The target is a phosphoglycerate mutase from Micromonosporaceae: MLVSCQEPKARQTLEPAGHVFTDARFNEVARNEPYHGDFRARRSAYLAGADHPGWEPREQVAARFDAGISHWHLRAATRPLVVATHGMAMTLWLADAINLADPPGFWDDIRLPDLFEVNLASRTADRVVSTLLFQSP

The starting antibody Fv, numbered sequentially along each chain, is: VH: EVQLVESGAEVVKPGASVKMSCKASGYTFTKYAMHWIKQTPGQGLEWIGAINTKSGRTSYTQKFKVKATLTSDKSSSTAYMQLSSLTSEDSAVYFCARHRIYSVMRLDYWGQGTSVTVSS VL: DIVMTQSPASLTVSLGQRATISCRASKSLSKYNTNLLHWYQQRPGQPPKLLIYLASNLESGVPARFNGSGSGTDFTLNIHPVEEEDAATYYCQHSRKFPLTFGSGTKLEIK

Structure prediction before any mutation:
């Protein structure tokens, strides 16, 4: 089961693997960012708990993301669920779902692209490394 | 084999500072956060704080925010804790303990402890 | 801060019998059908050792005679049958949020 946020680049990442559904619940944090300043520092502070005017509340981001996961997990049944999404929204959901100790640190460590396998029963996330990435033609 | 080897016992005077170390081996240092725990006979185990060994970010129990400073050195796989303005209440055994990042905050391996005695 | 309350403070159990240790949290530790509670054993002169994580999962190498149970705010560590090497102090710890806090400990003696 392949699901993406509404951003076209996220959907296009999954399309080679099959049909991709879209769901706005996986969209990035809605926010106003000033044209000036250190954008990474502001994003990191938000993930650490700072409130910024015009930014979506962290609890709302986590709740809508969780609702999306629950909806599509049920529809996927025994199939794996693959979600293409954005770093801050995913981080906020994982902070709650797997008890992340350092959400800004997790967010800083995300690669582009990156893939995580999440186990809710054991409350773990592991970065998946494709065997194709280590094979030389 | 995983090892956390802490620095040796300290006997210090009131008002001094002490910096203890926790050297890790047998695993990838930056895949684990390092936690520090104080043990005293009357108060049991108190969590002091933790450091993300890759980013250097720290969290502390409020009681220890001024007392303790956590740092780490990725190149030597060593975590450090400095205690400042020591009093007799700081006499205790101090443990380092690791927690695998991206998992629940359980402490799956502990160092042997560093004894600190503050006496005049 | 979440307060962790252990009882009893100490107990003496005959070899081969059952030891039961309780831990209560001031706030629910439940999420996603799991509980953010962990148990440690500390033998005299040694550091604590992780026994059980997520209330009921045995850490690798821990004997099956250790059993964790409970949910929400009330948790139990059972040891059956009790052996000589089980003489230790046992601590519960929550990981629901910072700061992490431990129970006050339960000292187990074997007779």
């Amino acid at each position: 089961m392949l699901v993406s946020c509404q951003e076209p680049k996220a959907r296009q990442t999954l399309e080679p693997a099959g049909h991709v559904f879209t769901d706005a619940r996986f969209n990035e944090v809605a926010r106003n960012e000033p044209y000036h300043g250190d954008f990474r520092a502001r994003r990191s502070a938000y993930l650490a708990g700072a409130d910024h005017p015009g930014w979506e509340p962290r609890e709302q981001v986590a709740a809508r993301f969780d609702a999306g996961i629950s909806h599509w997990h049920l529809r996927a049944a025994t199939r794996p669920l693959v979600v293409a999404t954005h770093g801050m929204a995913m981080t906020l959901w994982l902070a709650d779902a797997i008890n992340l100790a350092d959400p800004p640190g997790f967010w800083d460590d995300i690669r582009l692209p990156d893939l995580f396998e999440v186990n809710l029963a054991s409350r773990t996330a592991d970065r998946v490394v494709s065997t194709l990435l280590f094979q030389s033609p | 084999e995983v090892q956390l080897v802490e620095s040796g016992a300290e006997v210090v005077k009131p008002g001094a500072s002490v910096k203890m170390s926790c050297k890790a081996s047998g695993y990838t240092f930056t895949k684990y956060a390092m936690h520090w725990i104080k043990q005293t006979p009357g108060q049991g185990l108190e969590w002091i704080g933790a450091i993300n060994t890759k980013s250097g970010r720290t969290s502390y129990t409020q009681k220890f925010k001024v007392k303790a400073t956590l740092t780490s050195d990725k190149s030597s796989s060593t975590a450090y804790m400095q205690l400042s303005s020591l009093t007799s209440e700081d006499s205790a055994v101090y443990f380092c303990a690791r927690h695998r990042i991206y998992s629940v905050m359980r402490l799956d391996y502990w160092g042997q402890g560093t004894s600190v005695t503050v006496s005049s | 801060d979440i307060v962790m309350t252990q009882s009893p403070a100490s107990l003496t159990v005959s070899l081969g019998q059952r030891a039961t240790i309780s831990c209560r949290a001031s706030k629910s530790l439940s999420k996603y059908n799991t509980n953010l509670l962990h148990w440690y054993q500390q033998r005299p002169g040694q550091p604590p050792k992780l026994l059980i994580y997520l209330a009921s999962n045995l850490e690798s190498g821990v004997p099956a005679r250790f059993n964790g149970s409970g949910s929400g705010t009330d948790f139990t560590l059972n040891i059956h049958p009790v052996e000589e090497e089980d003489a230790a102090t046992y601590y519960c710890q929550h990981s629901r949020k910072f700061p992490l806090t431990f129970g006050s400990g339960t000292k187990l003696e074997i007779k």

All structures and binding changes described here are computed predictions rather than measurements.

The first round introduces heavy-chain T to P at position 53, I to L at position 101 and M to P at position 105, and is predicted to beat the starting design on binding. Heavy-chain P105 rests on target N99, whereas the methionine lay against A101, and the other two positions make no lasting contact before or after. Light-chain Y32 and F98 gain contacts, suggesting a better-seated interface, although no single mutation can be credited. This variant becomes the incumbent.

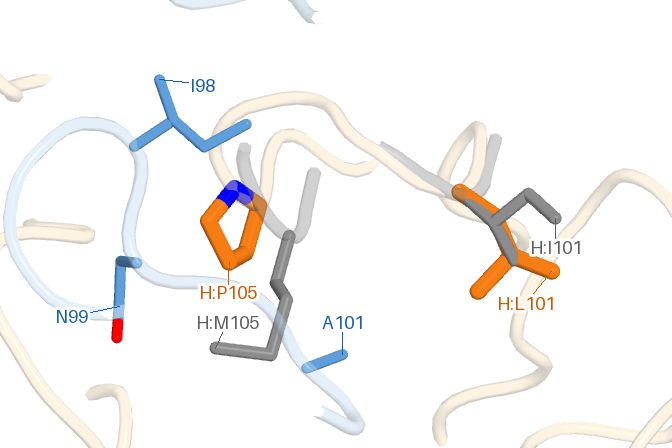
Heavy-chain M to P at position 105 and I to L at position 101 near target N99 and A101, with old side chains gray, new ones orange and target residues blue. These views use one predicted model apiece and draw its polar contacts as dashes; the text goes by what most predictions agree on, which may be fewer bonds.

Introduced into the incumbent, heavy-chain A to F at position 33 and light-chain K to R at position 31 produce a large predicted loss in binding. Light-chain K31 forms a salt bridge with target D96, while heavy-chain A33 has no steady contact. The variant cannot be placed reliably, so a poor fit of either larger side chain remains conjecture.

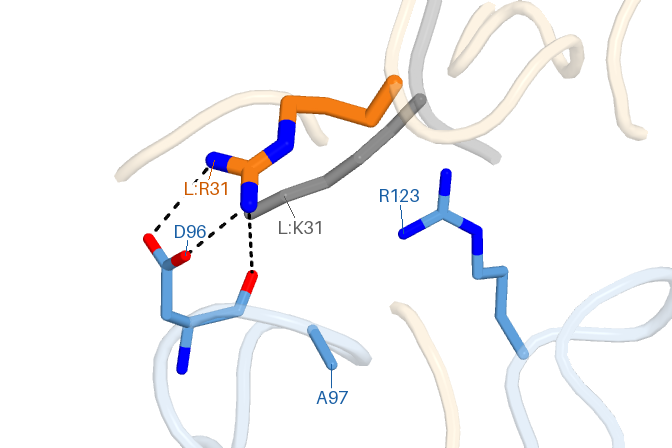
Light-chain K to R at position 31, with target D96, A97 and R123.

If heavy-chain R to S at position 57 accompanies light-chain K to R at position 31, the predicted verdict is severe impairment. No dependable pose emerges, but serine cannot keep the salt bridge between heavy-chain R57 and target D102.

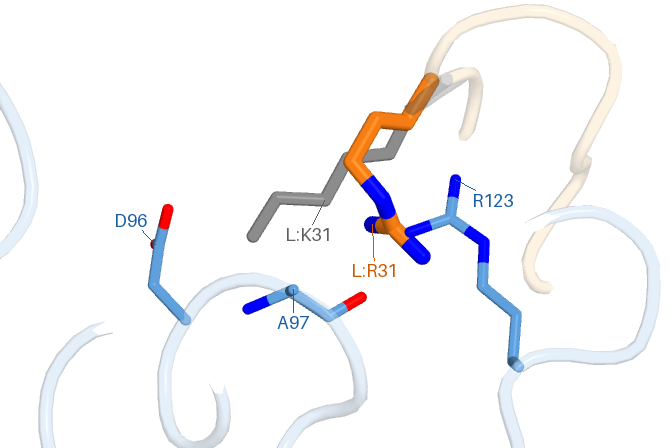
Light-chain K to R at position 31, laid onto the incumbent's pose beside target D96, A97 and R123.

The model suggests that heavy-chain Y to R at position 102 with light-chain K to V at position 31 greatly hinders recognition. Heavy-chain Y102 lies against target F106 and A125 and hydrogen-bonds to D109. The variant docks differently, with the arginine pairing with target D96 and the valine beside P104, perhaps because two anchors are removed together.

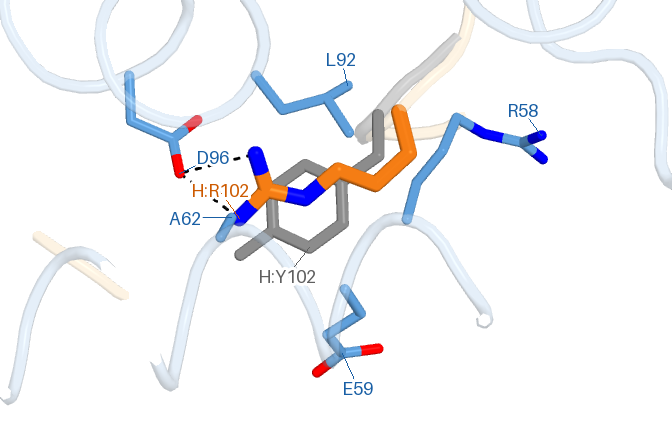
Heavy-chain Y to R at position 102, with the old binder laid onto the new pose near target R58, E59, A62 and D96.

Given light-chain K to Q at position 97 and F to V at position 98, the binder is expected to bind far worse. The lysine only grazes target N99, whereas the phenylalanine covers N99 and A101. Valine may be too short to replace that ring, though the pose is uncertain.

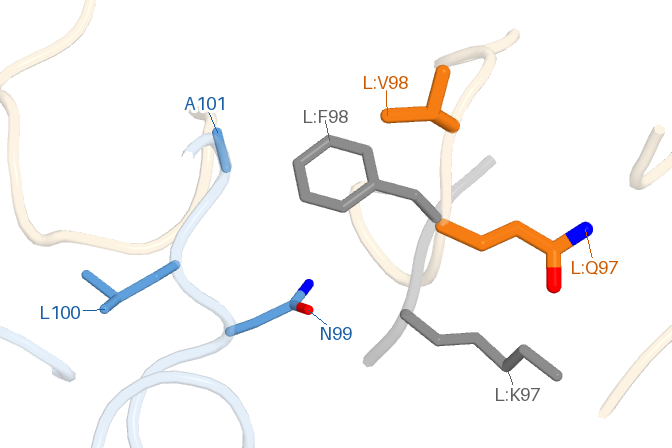
Light-chain K to Q at position 97 and F to V at position 98, with target N99, L100 and A101.

Heavy-chain R to D at position 100, with light-chain K to R at position 31 and Y to F at position 32, loses heavily on predicted binding. The first mutation reverses a charge paired with target D126, and the third removes a hydroxyl from a residue hydrogen-bonded to target D66 and W93. Without a trustworthy structure, the cause stays open.

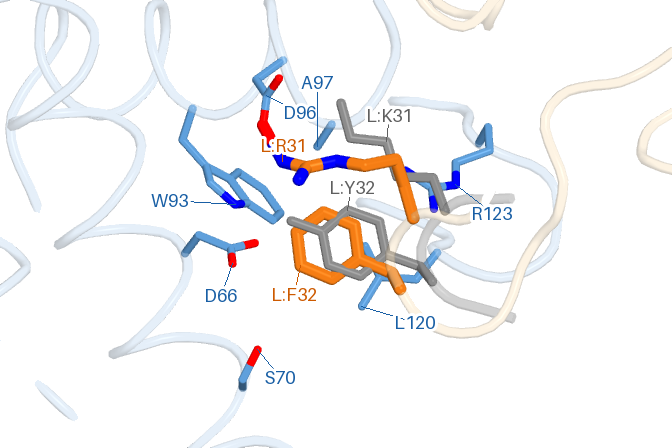
Light-chain K to R at position 31 and Y to F at position 32, with target D66, W93, D96 and R123.

Heavy-chain P to Q at position 105 and light-chain S to Y at position 95 produce a large loss in computed binding. The tyrosine adds contacts with target N99, but the glutamine gives up the proline's packing there and merely brushes A101. Light-chain L54 also leaves target R123, so the gains may not repay the losses.

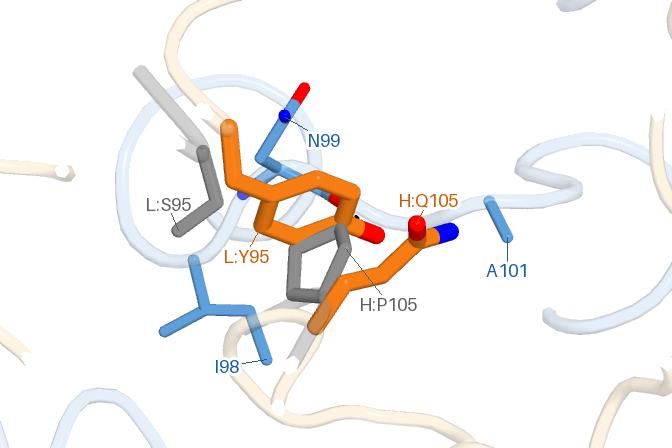
Heavy-chain P to Q at position 105 and light-chain S to Y at position 95, with target N99 and A101.

For heavy-chain S to R at position 55 and R to D at position 57, with light-chain K to Y at position 31, the predicted verdict is severe impairment. Both original heavy-chain residues bond to target D102, which an aspartate might repel, but no reliable pose confirms this.

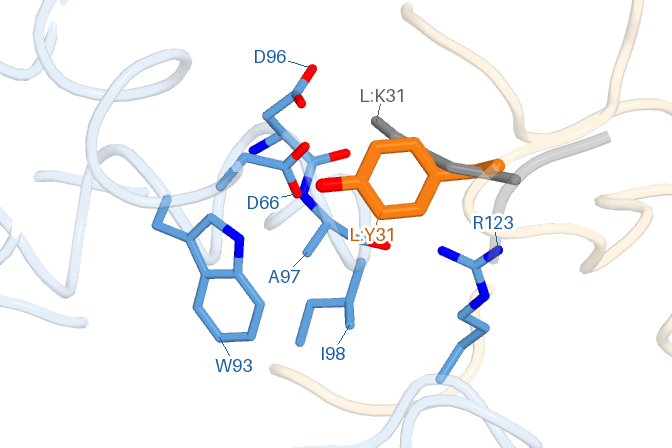
Light-chain K to Y at position 31, laid onto the incumbent's pose near target D66, D96 and R123.

The model suggests that heavy-chain R to S at position 57 with P to L at position 105 strongly hinders recognition. The complex is unresolved, leaving both the lost charge beside target D102 and the lost proline ring against N99 as possible causes.

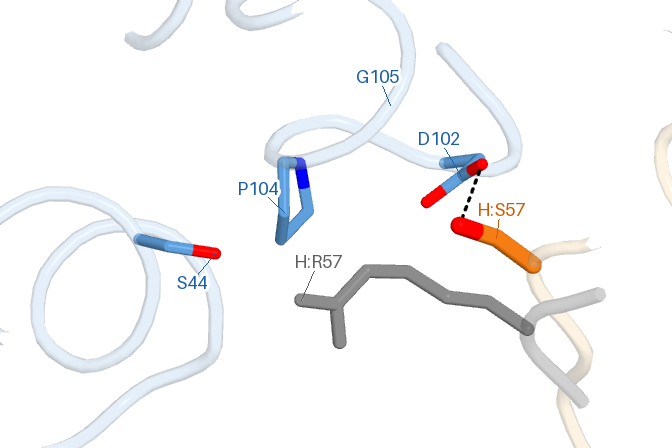
Heavy-chain R to S at position 57, with target S44, D102 and P104.

With heavy-chain H to R at position 99 and S to R at position 103, the binder is expected to bind much worse. The histidine skims target A101 and the serine sits against T124. Two long cations may be hard to accommodate near target R123, although their placement is unknown.

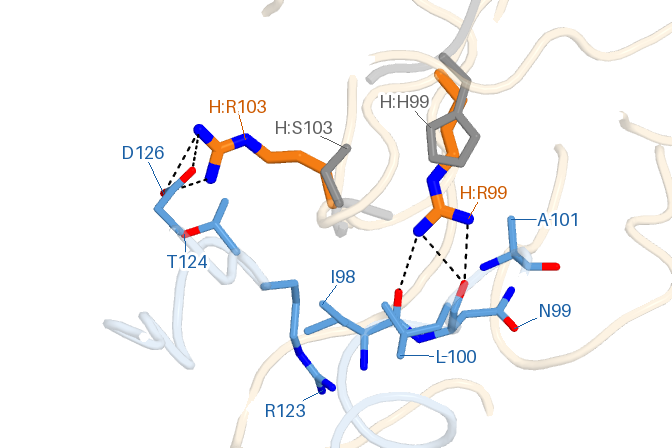
Heavy-chain H to R at position 99 and S to R at position 103, with target A101, R123 and T124.

Against the incumbent, heavy-chain R to G at position 57 with light-chain L to V at position 36 wins on predicted binding. Glycine surrenders the salt bridge to target D102 and the hydrogen bond to S44, so losing these need not explain the earlier failures. Valine keeps the packing against target R123, and light-chain T34 gains a backbone hydrogen bond to that residue, perhaps because the smaller side chains let the loops settle. Both mutations are carried forward.

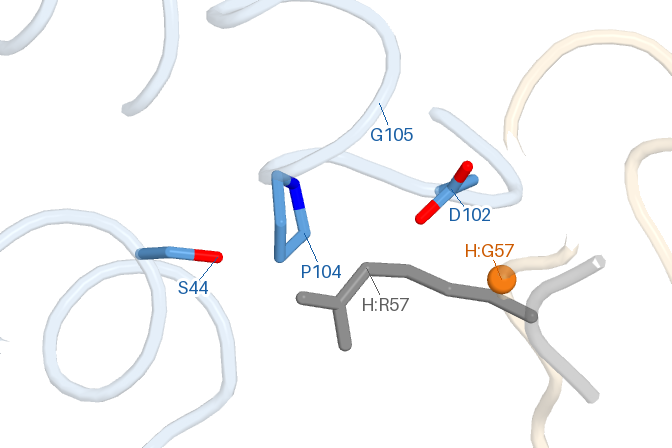
Heavy-chain R to G at position 57, with target S44, D102 and P104.

Introduced into this new incumbent, heavy-chain P to S at position 105 and light-chain K to Y at position 31 produce a large predicted loss in binding. Serine scarcely reaches target N99, and tyrosine trades the salt bridge with target D96 for packing and a hydrogen bond to D66. Neighboring light-chain Y32 leaves target A97 and R123, as though displaced by the new ring.

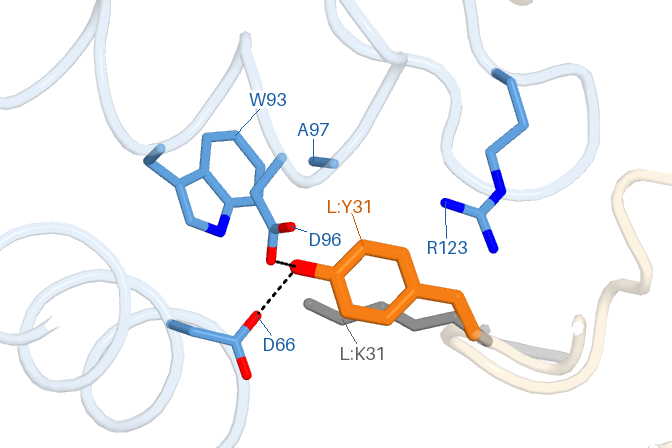
Light-chain K to Y at position 31, with target D66, D96, A97 and R123.

If heavy-chain Y to I at position 102 and light-chain K to T at position 97 are introduced, the predicted verdict is severe impairment. No credible pose results. Since the lysine hardly contacts the target, the likelier cause is isoleucine, which offers neither a ring for target F106 nor a hydroxyl for D109.

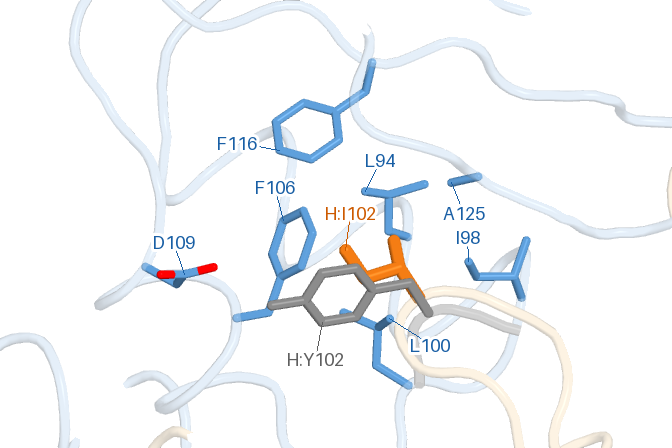
Heavy-chain Y to I at position 102, with target F106, D109 and A125.

The model suggests that heavy-chain R to K at position 100 with V to N at position 104 enhances recognition. The lysine loses the salt bridge to target D126, while asparagine retains valine's packing and backbone pairing with target R123 and adds a hydrogen bond to the I98 backbone. Light-chain T34 also gains a bond to the backbone of target A121. These bonds plausibly outweigh the lost ion pair, and both mutations join the incumbent.

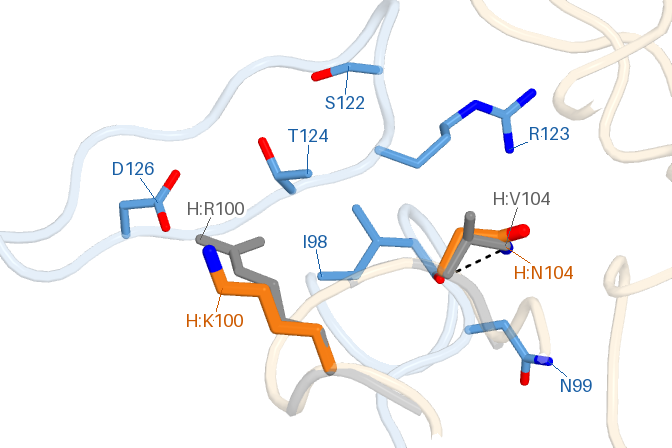
Heavy-chain R to K at position 100 and V to N at position 104, with target I98, R123 and D126.

Given heavy-chain S to Q at position 103 and light-chain L to M at position 54, the binder is expected to bind about as well as before. Old and new side chains alike rest on target T124 and S122, respectively, suggesting room for neutral replacements. The incumbent stays.

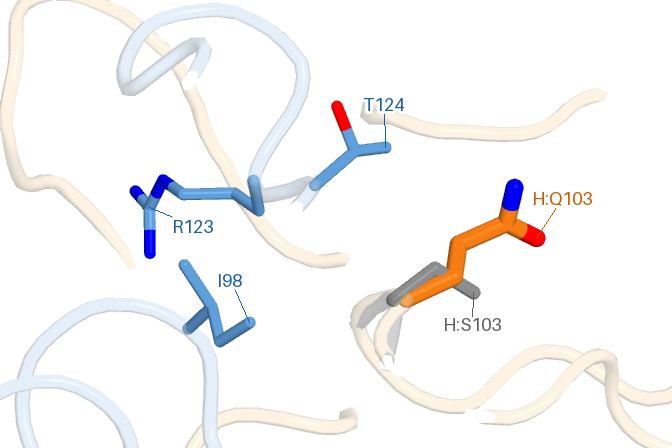
Heavy-chain S to Q at position 103, with target I98, R123 and T124.

Heavy-chain Y to V at position 102 with P to E at position 105 loses heavily on predicted binding. Although the variant's geometry is uncertain, valine probably cannot span target L100, F106 and A125 as tyrosine does, and glutamate replaces the rigid ring at target N99 with a flexible, charged group.

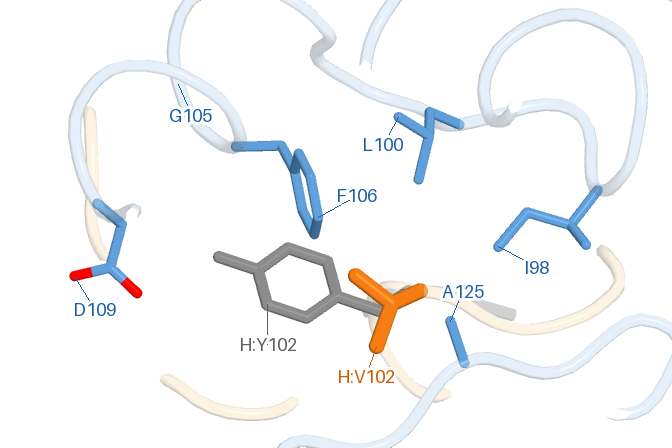
Heavy-chain Y to V at position 102, with target L100, F106, D109 and A125.

Light-chain S to Y at position 30 and Y to F at position 32 produce essentially no change in predicted binding. Position 30 still only grazes target R123. Phenylalanine loses the hydrogen bond to target D66 but stays against A97, L120 and R123, suggesting that the ring matters more than the hydroxyl. Neither mutation is kept.

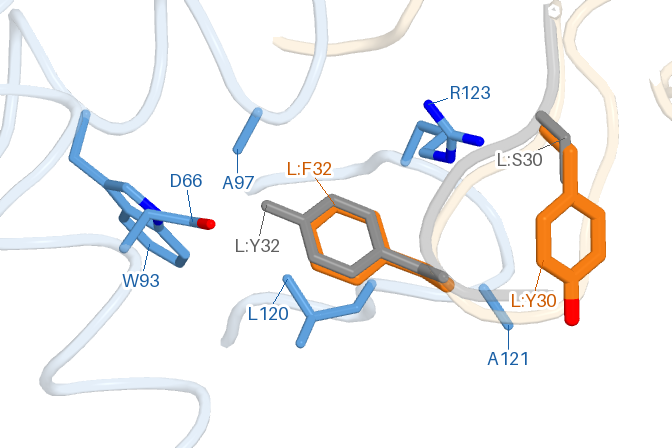
Light-chain S to Y at position 30 and Y to F at position 32, with target D66, A97, L120 and R123.

The best design, predicted to bind far better than the start, carries heavy-chain P53, G57, K100, L101, N104 and P105 with light-chain V36: VH: EVQLVESGAEVVKPGASVKMSCKASGYTFTKYAMHWIKQTPGQGLEWIGAINPKSGGTSYTQKFKVKATLTSDKSSSTAYMQLSSLTSEDSAVYFCARHKLYSNPRLDYWGQGTSVTVSS VL: DIVMTQSPASLTVSLGQRATISCRASKSLSKYNTNVLHWYQQRPGQPPKLLIYLASNLESGVPARFNGSGSGTDFTLNIHPVEEEDAATYYCQHSRKFPLTFGSGTKLEIK

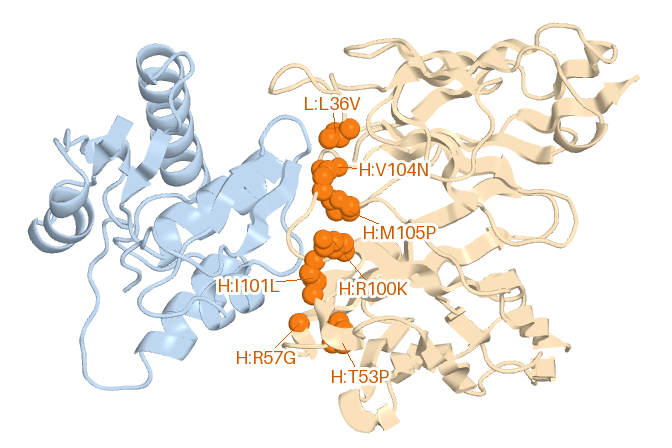
The final complex, with the target pale blue, the binder pale orange and side chains that differ from the start as orange spheres.

The predictions favor a binder that grips the target segments around N99 and R123 through packing and backbone hydrogen bonds, while supplying partners for nearby aspartates. On the heavy chain, this means tyrosine at 102 for target F106 and D109, asparagine at 104 for the I98 backbone, proline at 105 against N99, and small polar residues at 52 and 55 for D102. On the light chain, it means lysine at 31 for target D66 and D96, aromatic rings at 32 and 98, and compact T34 and V36 beside target R123.

The salt bridges from heavy-chain positions 57 and 100 appear dispensable. The predictions disfavor paired arginines at heavy-chain 99 and 103, and every round that replaces heavy-chain Y102 or P105, or light-chain K31 or F98, fares far worse. Because those replacements always accompany other mutations, the case for preserving each residue remains an inference.